# Fitting a minibinder to an IrrE N-terminal-like domain

A protein surface that mixes oily side chains with charged ones poses a double problem. A binder has to cover the nonpolar parts closely enough to exclude water, while leaving each nearby charge either a partner or access to solvent. Here the surface belongs to an IrrE N-terminal-like domain-containing protein from Bifidobacterium, and the partner is a helical minibinder of 67 residues. All structures and binding changes below come from a computational model that evaluates predicted interfaces, and none is measured.

Target sequence: MGVLIEDRKFDGSQCGEYDPITRTAYIDPTMSMEQRACTLQHELIHAKHFDDGLRLLSREKEECLTRKETALALINPVDYMHAEDLYGGEPYAMAQELGITVSVLQDYRHWLHDNLTISS

Starting binder: MPRMSEAERALYEIAQQAEDPDIRRRYAEAFAEARSNPAVRNSEEHREVMDELRDAVIDALVREARQ

Backbone model:
Amino acid sequence: MGVLIEDRKFDGSQCGEYDPITRTAYIDPTMSMEQRACTLQHELIHAKHFDDGLRLLSREKEECLTRKETALALINPVDYMHAEDLYGGEPYAMAQELGITVSVLQDYRHWLHDNLTISS
Amino acid sequence: MPRMSEAERALYEIAQQAEDPDIRRRYAEAFAEARSNPAVRNSEEHREVMDELRDAVIDALVREARQ
């Protein structure tokens, strides 16, 4: 794989970036431990996609796939069920219990919700 | 599976529609078993099964995205 990890402070809402030319994942060092870990997973999945030849996907489609993959990789569904029982679906408490960011949890929930429209 | 959470229902429905019906069925069965039995939920064997099924679901997502 050979992916370099470097610090970079970002403005606005951006938390990280993957540069496929230099094979470098940039992570904002001012973020919480959970945010840095989730962001790193996200950028490493970008690297995997480029290595697997997915670079022909549109930028939007590739980002959407990366977010889904990140959530599925970081959330065990059994642990999710336990957290849901403990906190009644409250997203901040669940994210804290699962050791992830609220954003990753919401990506997982959106993926679950979207798939409830699957025909029988 | 009459008493499923929203998360369990979504995963079950994906399992029914993935291109690999054996993987989908296994996921749905493992998910439901863990919901109903805390000893299974916390077992190392069950976690290994869920990890394998998670990887298969991710592979299906990637394959769908290439279409």

The starting binder has no reliably predicted position on the target. Each variant is built from, and compared with, the best design so far, called the working design.

1. Ala65Lys, in the binder's fourth helix, is predicted to destabilize the complex. The edit replaces a methyl group with a long, positively charged side chain. Neither version is placed with confidence, so contacts cannot explain the loss, and Ala65 stays.

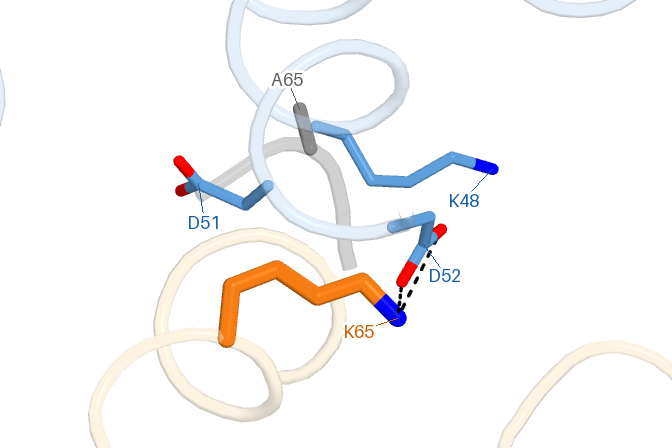
Ala65Lys near target Lys48, Asp51 and Asp52, with the old side chain in gray, the new one in orange and target residues in blue. These views use one predicted model apiece and draw its polar contacts as dashes; the text follows the consensus of the predictions, so the two can differ.

2. Tyr27Phe and Phe31Ile, both in helix 2, leave predicted affinity about the same. Ile31 rests against target Met81, while Phe27, lacking the tyrosine hydroxyl, finds no lasting partner. That nonpolar contact comes with no net gain, and neither edit is kept.

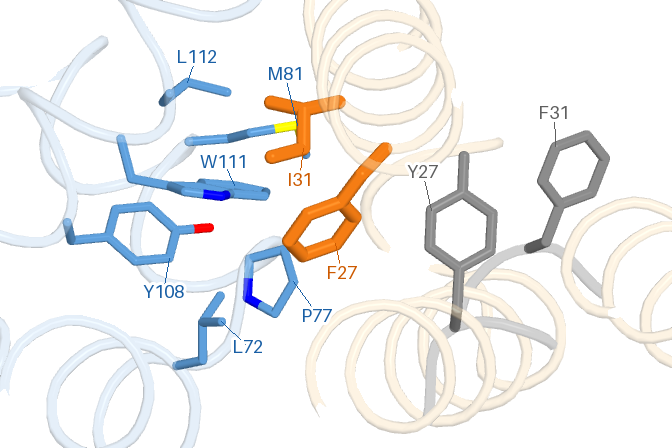
Phe31Ile and Tyr27Phe, with target residues including Pro77, Met81 and Trp111.

3. Ile58Thr, in helix 4, makes no appreciable difference to predicted binding. Threonine keeps isoleucine's branching but is smaller and more polar. The binder's position remains uncertain with either, and the starting sequence is still the working design.

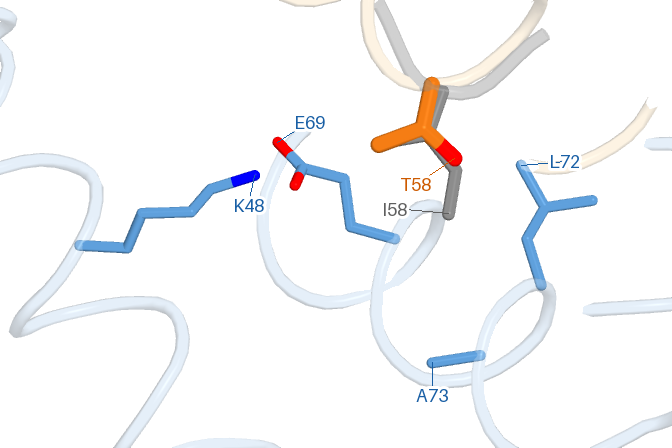
Ile58Thr beside target Lys48, Glu69, Leu72 and Ala73.

4. With Glu6Ile in helix 1 and Arg47Glu in helix 4, predicted affinity decreases. One edit removes a negative charge and the other turns a positive charge negative. Without a dependable structure, neither can be singled out, and both are dropped.

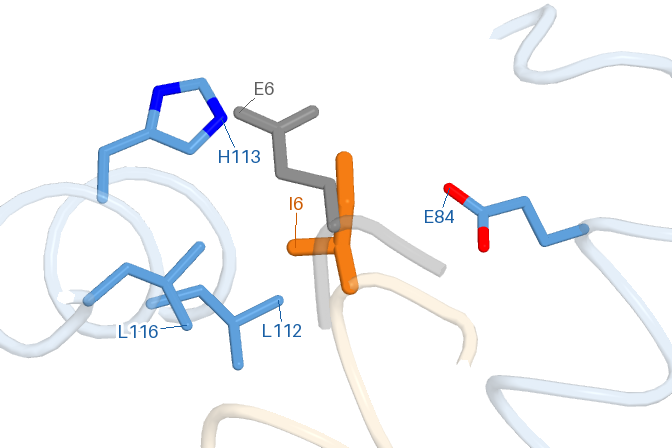
Glu6Ile with target Glu84, Leu112, His113 and Leu116.

5. Leu11Phe and Glu13Arg in helix 1, together with Met50Tyr and Val62Thr in helix 4, are predicted to stabilize the complex. A defined interface now appears. Phe11 lies against target Pro77 and Trp111, and Tyr50 against target Pro77 and Val78. Thr62 hydrogen-bonds to target Lys48 and Glu69, while Arg13 only grazes target Asn115. Aromatic rings stack well on proline, and threonine offers a hydroxyl that valine lacks, so several edits could contribute. All four enter the working design.

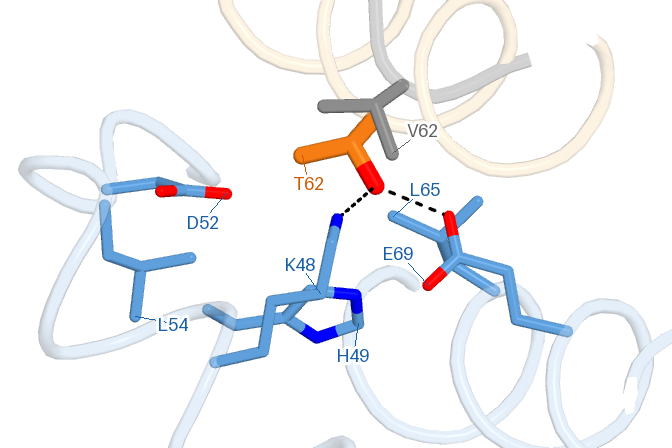
Val62Thr among target residues including Lys48, Leu65 and Glu69.

6. The helix 4 variant Arg54Phe is predicted to bind far more weakly. Arg54 lies along target Leu72 and Ala73 and hydrogen-bonds to the latter's backbone. With phenylalanine, the binder loses its defined position. A rigid ring with no hydrogen-bond donor probably cannot replace arginine's flexible stem and polar tip, and Arg54 is retained.

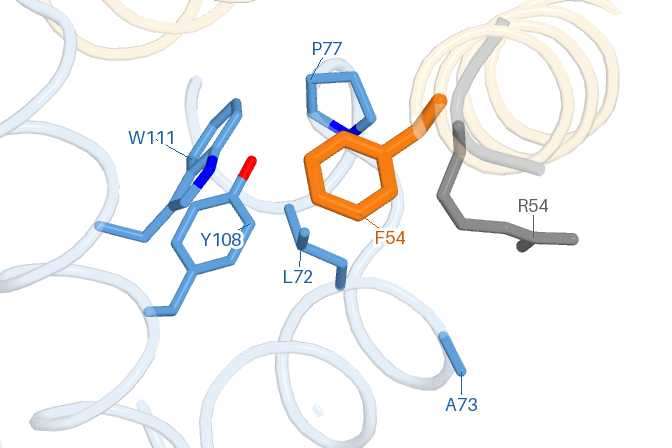
Arg54Phe overlaid on the working design's pose, with target Leu72, Ala73 and Trp111.

7. Combining Ala10Pro, Phe11Ile and Arg13Met in helix 1 with Ala65Arg in helix 4 sharply decreases predicted affinity. In the working design, Ala10 and Phe11 both meet target Trp111, whereas Arg13 and Ala65 hardly reach the target. The variant cannot be placed reliably. Proline may distort the helix, and isoleucine gives up the aromatic face, but these effects are not separated. The set is discarded.

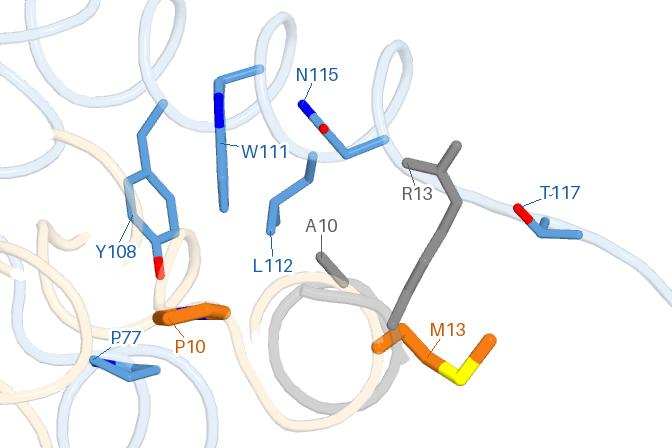
Arg13Met and Ala10Pro overlaid on the working design's pose, near target Trp111, Leu112 and Asn115.

8. Ala7Val in helix 1 and Arg66Tyr in helix 4 greatly increase predicted affinity. Ala7 touches target Tyr80 and Leu112, and valine extends that reach to target Pro77 and Met81, plausibly filling a nonpolar hollow. Binder position 66 trades a hydrogen bond to the backbone of target Asp52 for packing against target Leu54. Elsewhere, binder Arg47 gains a hydrogen bond to target Asn76, and binder Arg54 loses its bond to target Ala73. The credit cannot be divided between the edits, and both carry forward.

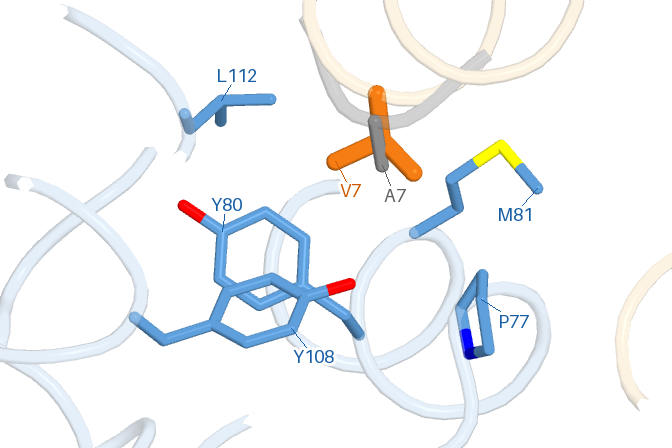
Ala7Val with target Pro77, Tyr80, Met81, Tyr108 and Leu112.

9. With Arg13Val in helix 1, the design is predicted to bind more tightly. Arg13 by now hydrogen-bonds to the backbone of target Asn115, and valine makes no consistent contact, so the local change does not explain the gain. However, binder Glu6 no longer sits close to target Glu84, which may relieve repulsion between their negative charges. Val13 joins the working design.

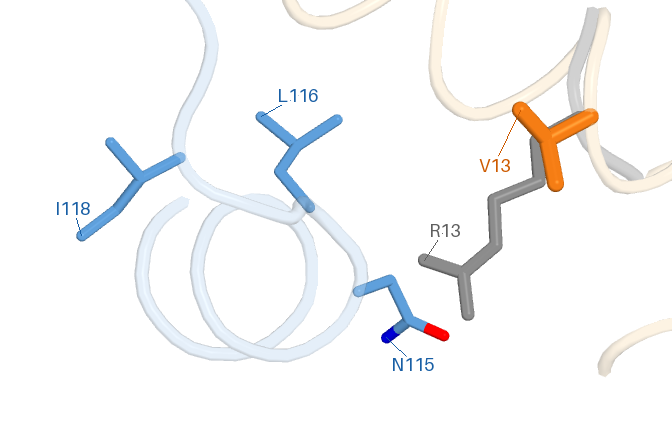
Arg13Val near target Asn115, Leu116 and Ile118.

10. Arg3Lys and Ser5Phe in the opening loop, Glu8Gln in helix 1 and Arg54Pro in helix 4 are together predicted to destabilize the complex severely. Before the edits, Ser5 and Glu8 contact target Met81, Arg54 contacts target Leu72, and Arg3 has no regular partner. Afterward, no trustworthy arrangement emerges. Proline within a helix is a natural suspect because it lacks the backbone NH that helices rely on, though the other edits may matter too. None is kept.

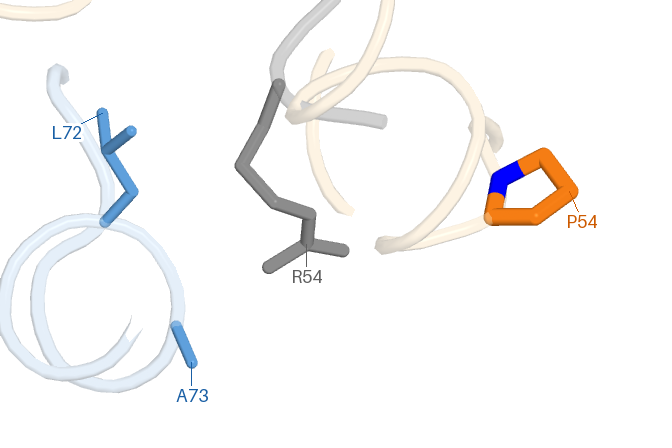
Arg54Pro overlaid on the working design's pose, beside target Leu72 and Ala73.

11. Arg9Gln, in helix 1, leaves predicted affinity essentially unchanged. Arginine leans on target Leu116, which the shorter, neutral glutamine merely brushes. Neither that packing nor the charge seems to contribute much. The working design keeps Arg9.

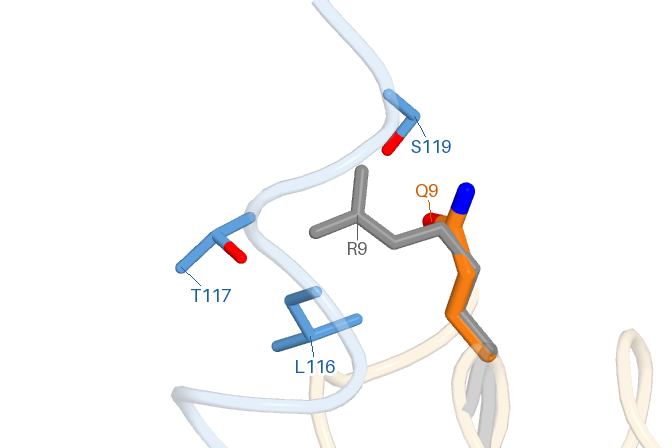
Arg9Gln with target Leu116, Thr117 and Ser119.

12. When Arg9Gln is paired with Val40Leu in helix 3, predicted affinity decreases steeply. Gln9 again skims target Leu116, and neither valine nor leucine at binder position 40 holds a target contact. Yet binder Val7 loses touch with target Tyr108, and binder Glu6 is again close to target Glu84. Since Arg9Gln alone is neutral, the result points to Val40Leu or the combination, perhaps acting through the binder's internal packing. The pair is set aside.

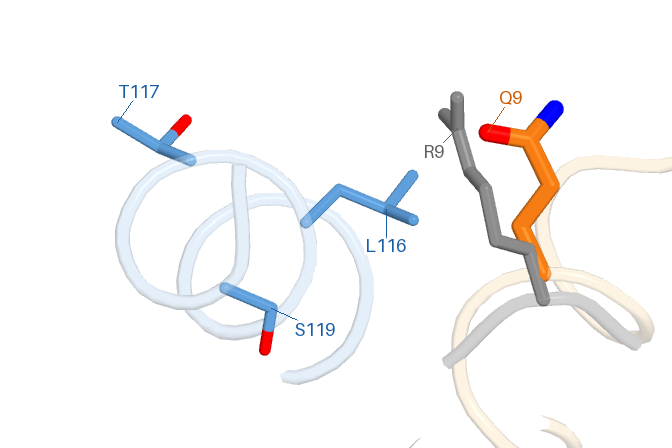
Arg9Gln in the paired variant, with target Leu116, Thr117 and Ser119.

13. Asn42Gly, in helix 3, gives a variant predicted to bind more weakly. Both residues make only glancing contact with target Val78, so the interface offers little explanation. Glycine's flexibility may make the helix less stable. Asn42 stays.

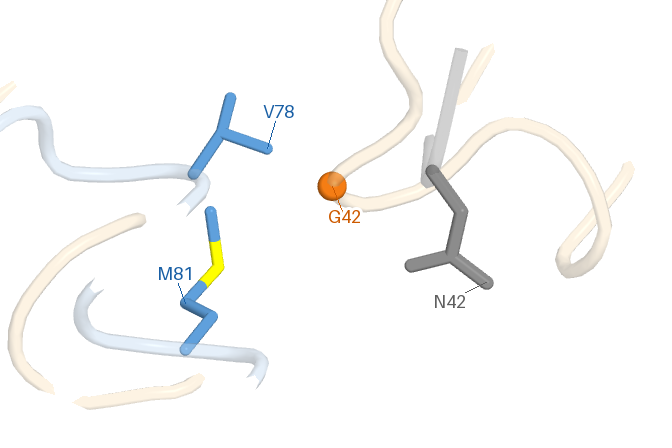
Asn42Gly near target Val78 and Met81.

14. After Phe11Trp in helix 1, predicted affinity holds about level. Tryptophan preserves phenylalanine's contacts with target Pro77 and Trp111, reaches target Leu72 and hydrogen-bonds to target Tyr108. A backbone hydrogen bond also appears between binder Arg47 and target Asn76. The smaller ring may already supply most of the useful packing, and new hydrogen bonds must make up for those lost with water. Phe11 remains.

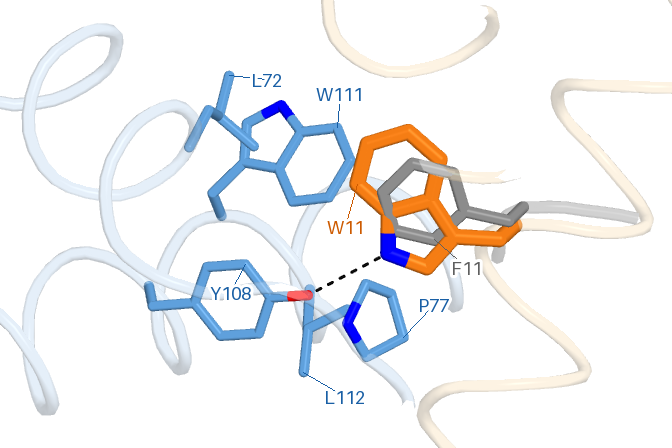
Phe11Trp among target Leu72, Pro77, Tyr108, Trp111 and Leu112.

15. Arg3Thr, in the opening loop, is predicted neither to stabilize nor to destabilize the complex appreciably. Neither side chain engages the target consistently, which probably explains why size and charge matter little here. The edit is not adopted.

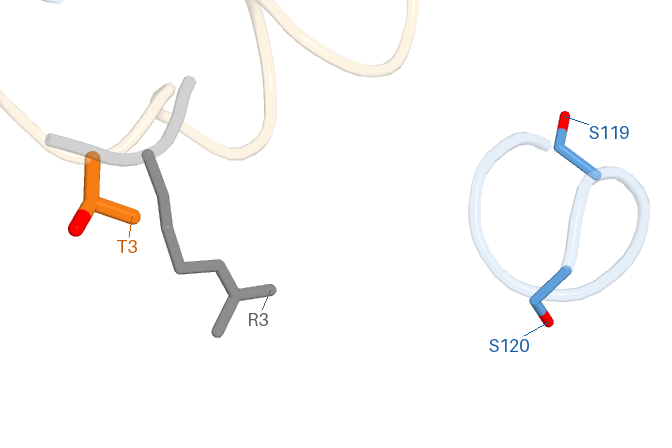
Arg3Thr with target Ser119 and Ser120.

16. Arg41Asn, in helix 3, is predicted to destabilize the complex strongly. Asparagine settles against target Val78, which arginine scarcely reaches, but contacts also change farther away. Binder Ile14 leaves target Trp111, binder Ile58 leaves target Leu72, and binder Asp51 loses its hydrogen bond to target Asn76. New contacts from binder Val57 to target Leu72 and binder Leu61 to target Trp111 apparently fail to compensate. Arg41 is retained.

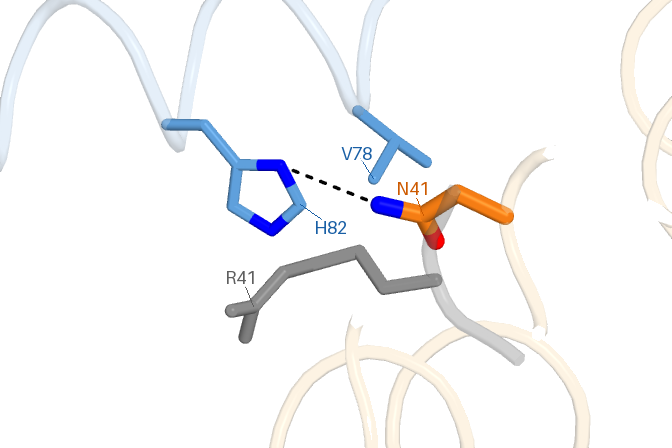
Arg41Asn beside target Val78 and His82.

17. The variant carrying Glu8Lys and Phe11Arg, both in helix 1, is predicted to bind much more weakly. Glu8's contact with target Met81 disappears, as do Phe11's with target Pro77 and Trp111, and neither new residue finds a stable partner. The binder shifts, bringing its Arg24 against target Trp111 and its Tyr27 against target Pro77 and Tyr108. Meanwhile, binder Glu6 loses target His113 and Leu116, and binder Val7 loses target Pro77. The cost of burying arginine's charge on a nonpolar patch is a likely cause, although Glu8Lys may share the blame. Both edits are dropped.

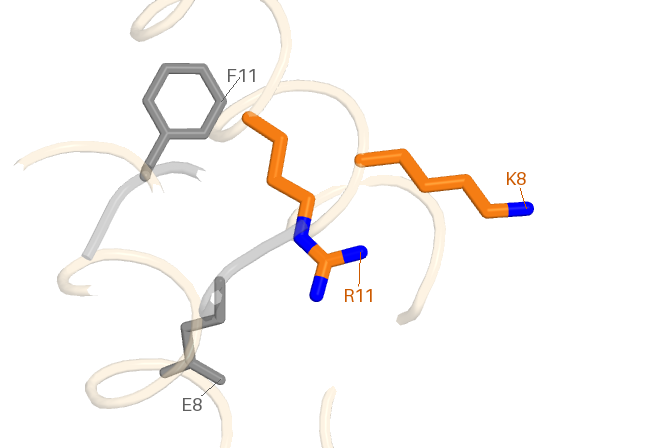
Phe11Arg and Glu8Lys, with the old binder overlaid on the new pose and no target residue close enough to draw.

The best design overall is variant 9, which has a confidently modelled interface and is predicted to bind far more tightly than the start. Its net edits are Ala7Val, Leu11Phe, Glu13Val, Met50Tyr, Val62Thr and Arg66Tyr.

Final binder: MPRMSEVERAFYVIAQQAEDPDIRRRYAEAFAEARSNPAVRNSEEHREVYDELRDAVIDALTREAYQ

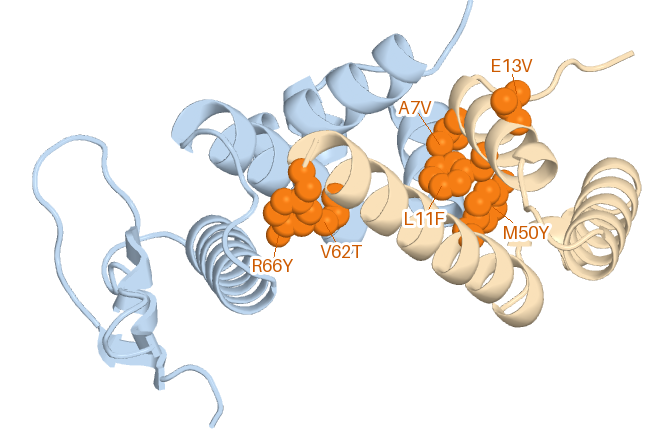
The whole final complex, with the target in pale blue, the binder in pale orange and side chains that differ from the start as orange spheres.

The predictions favor a binder whose first and fourth helices cover the target's nonpolar surface around Pro77 and Trp111. On helix 1, they favor a compact hydrophobic residue like Val7 against target Pro77, Tyr80, Met81, Tyr108 and Leu112. Binder position 11 suits an aromatic ring, with phenylalanine and tryptophan about equal, and binder Ile14 adds cover for target Trp111. On helix 4, aromatic Tyr50 meets target Pro77 and Val78, while flexible Arg54 and nonpolar Ile58 meet target Leu72.

Around this core, the favored design pairs polar groups: binder Arg47 forms a salt bridge with target Asp79, and binder Glu6, Asp51 and Thr62 hydrogen-bond to target His113, Asn76 and Glu69, respectively. The predictions argue against phenylalanine at binder position 54 and, less directly, against prolines in the contact helices, a positive charge at position 11 and an acidic side chain close to target Glu84. They also favor leaving helix 3 alone, since every variant edited there loses predicted affinity despite that helix's scant contact with the target.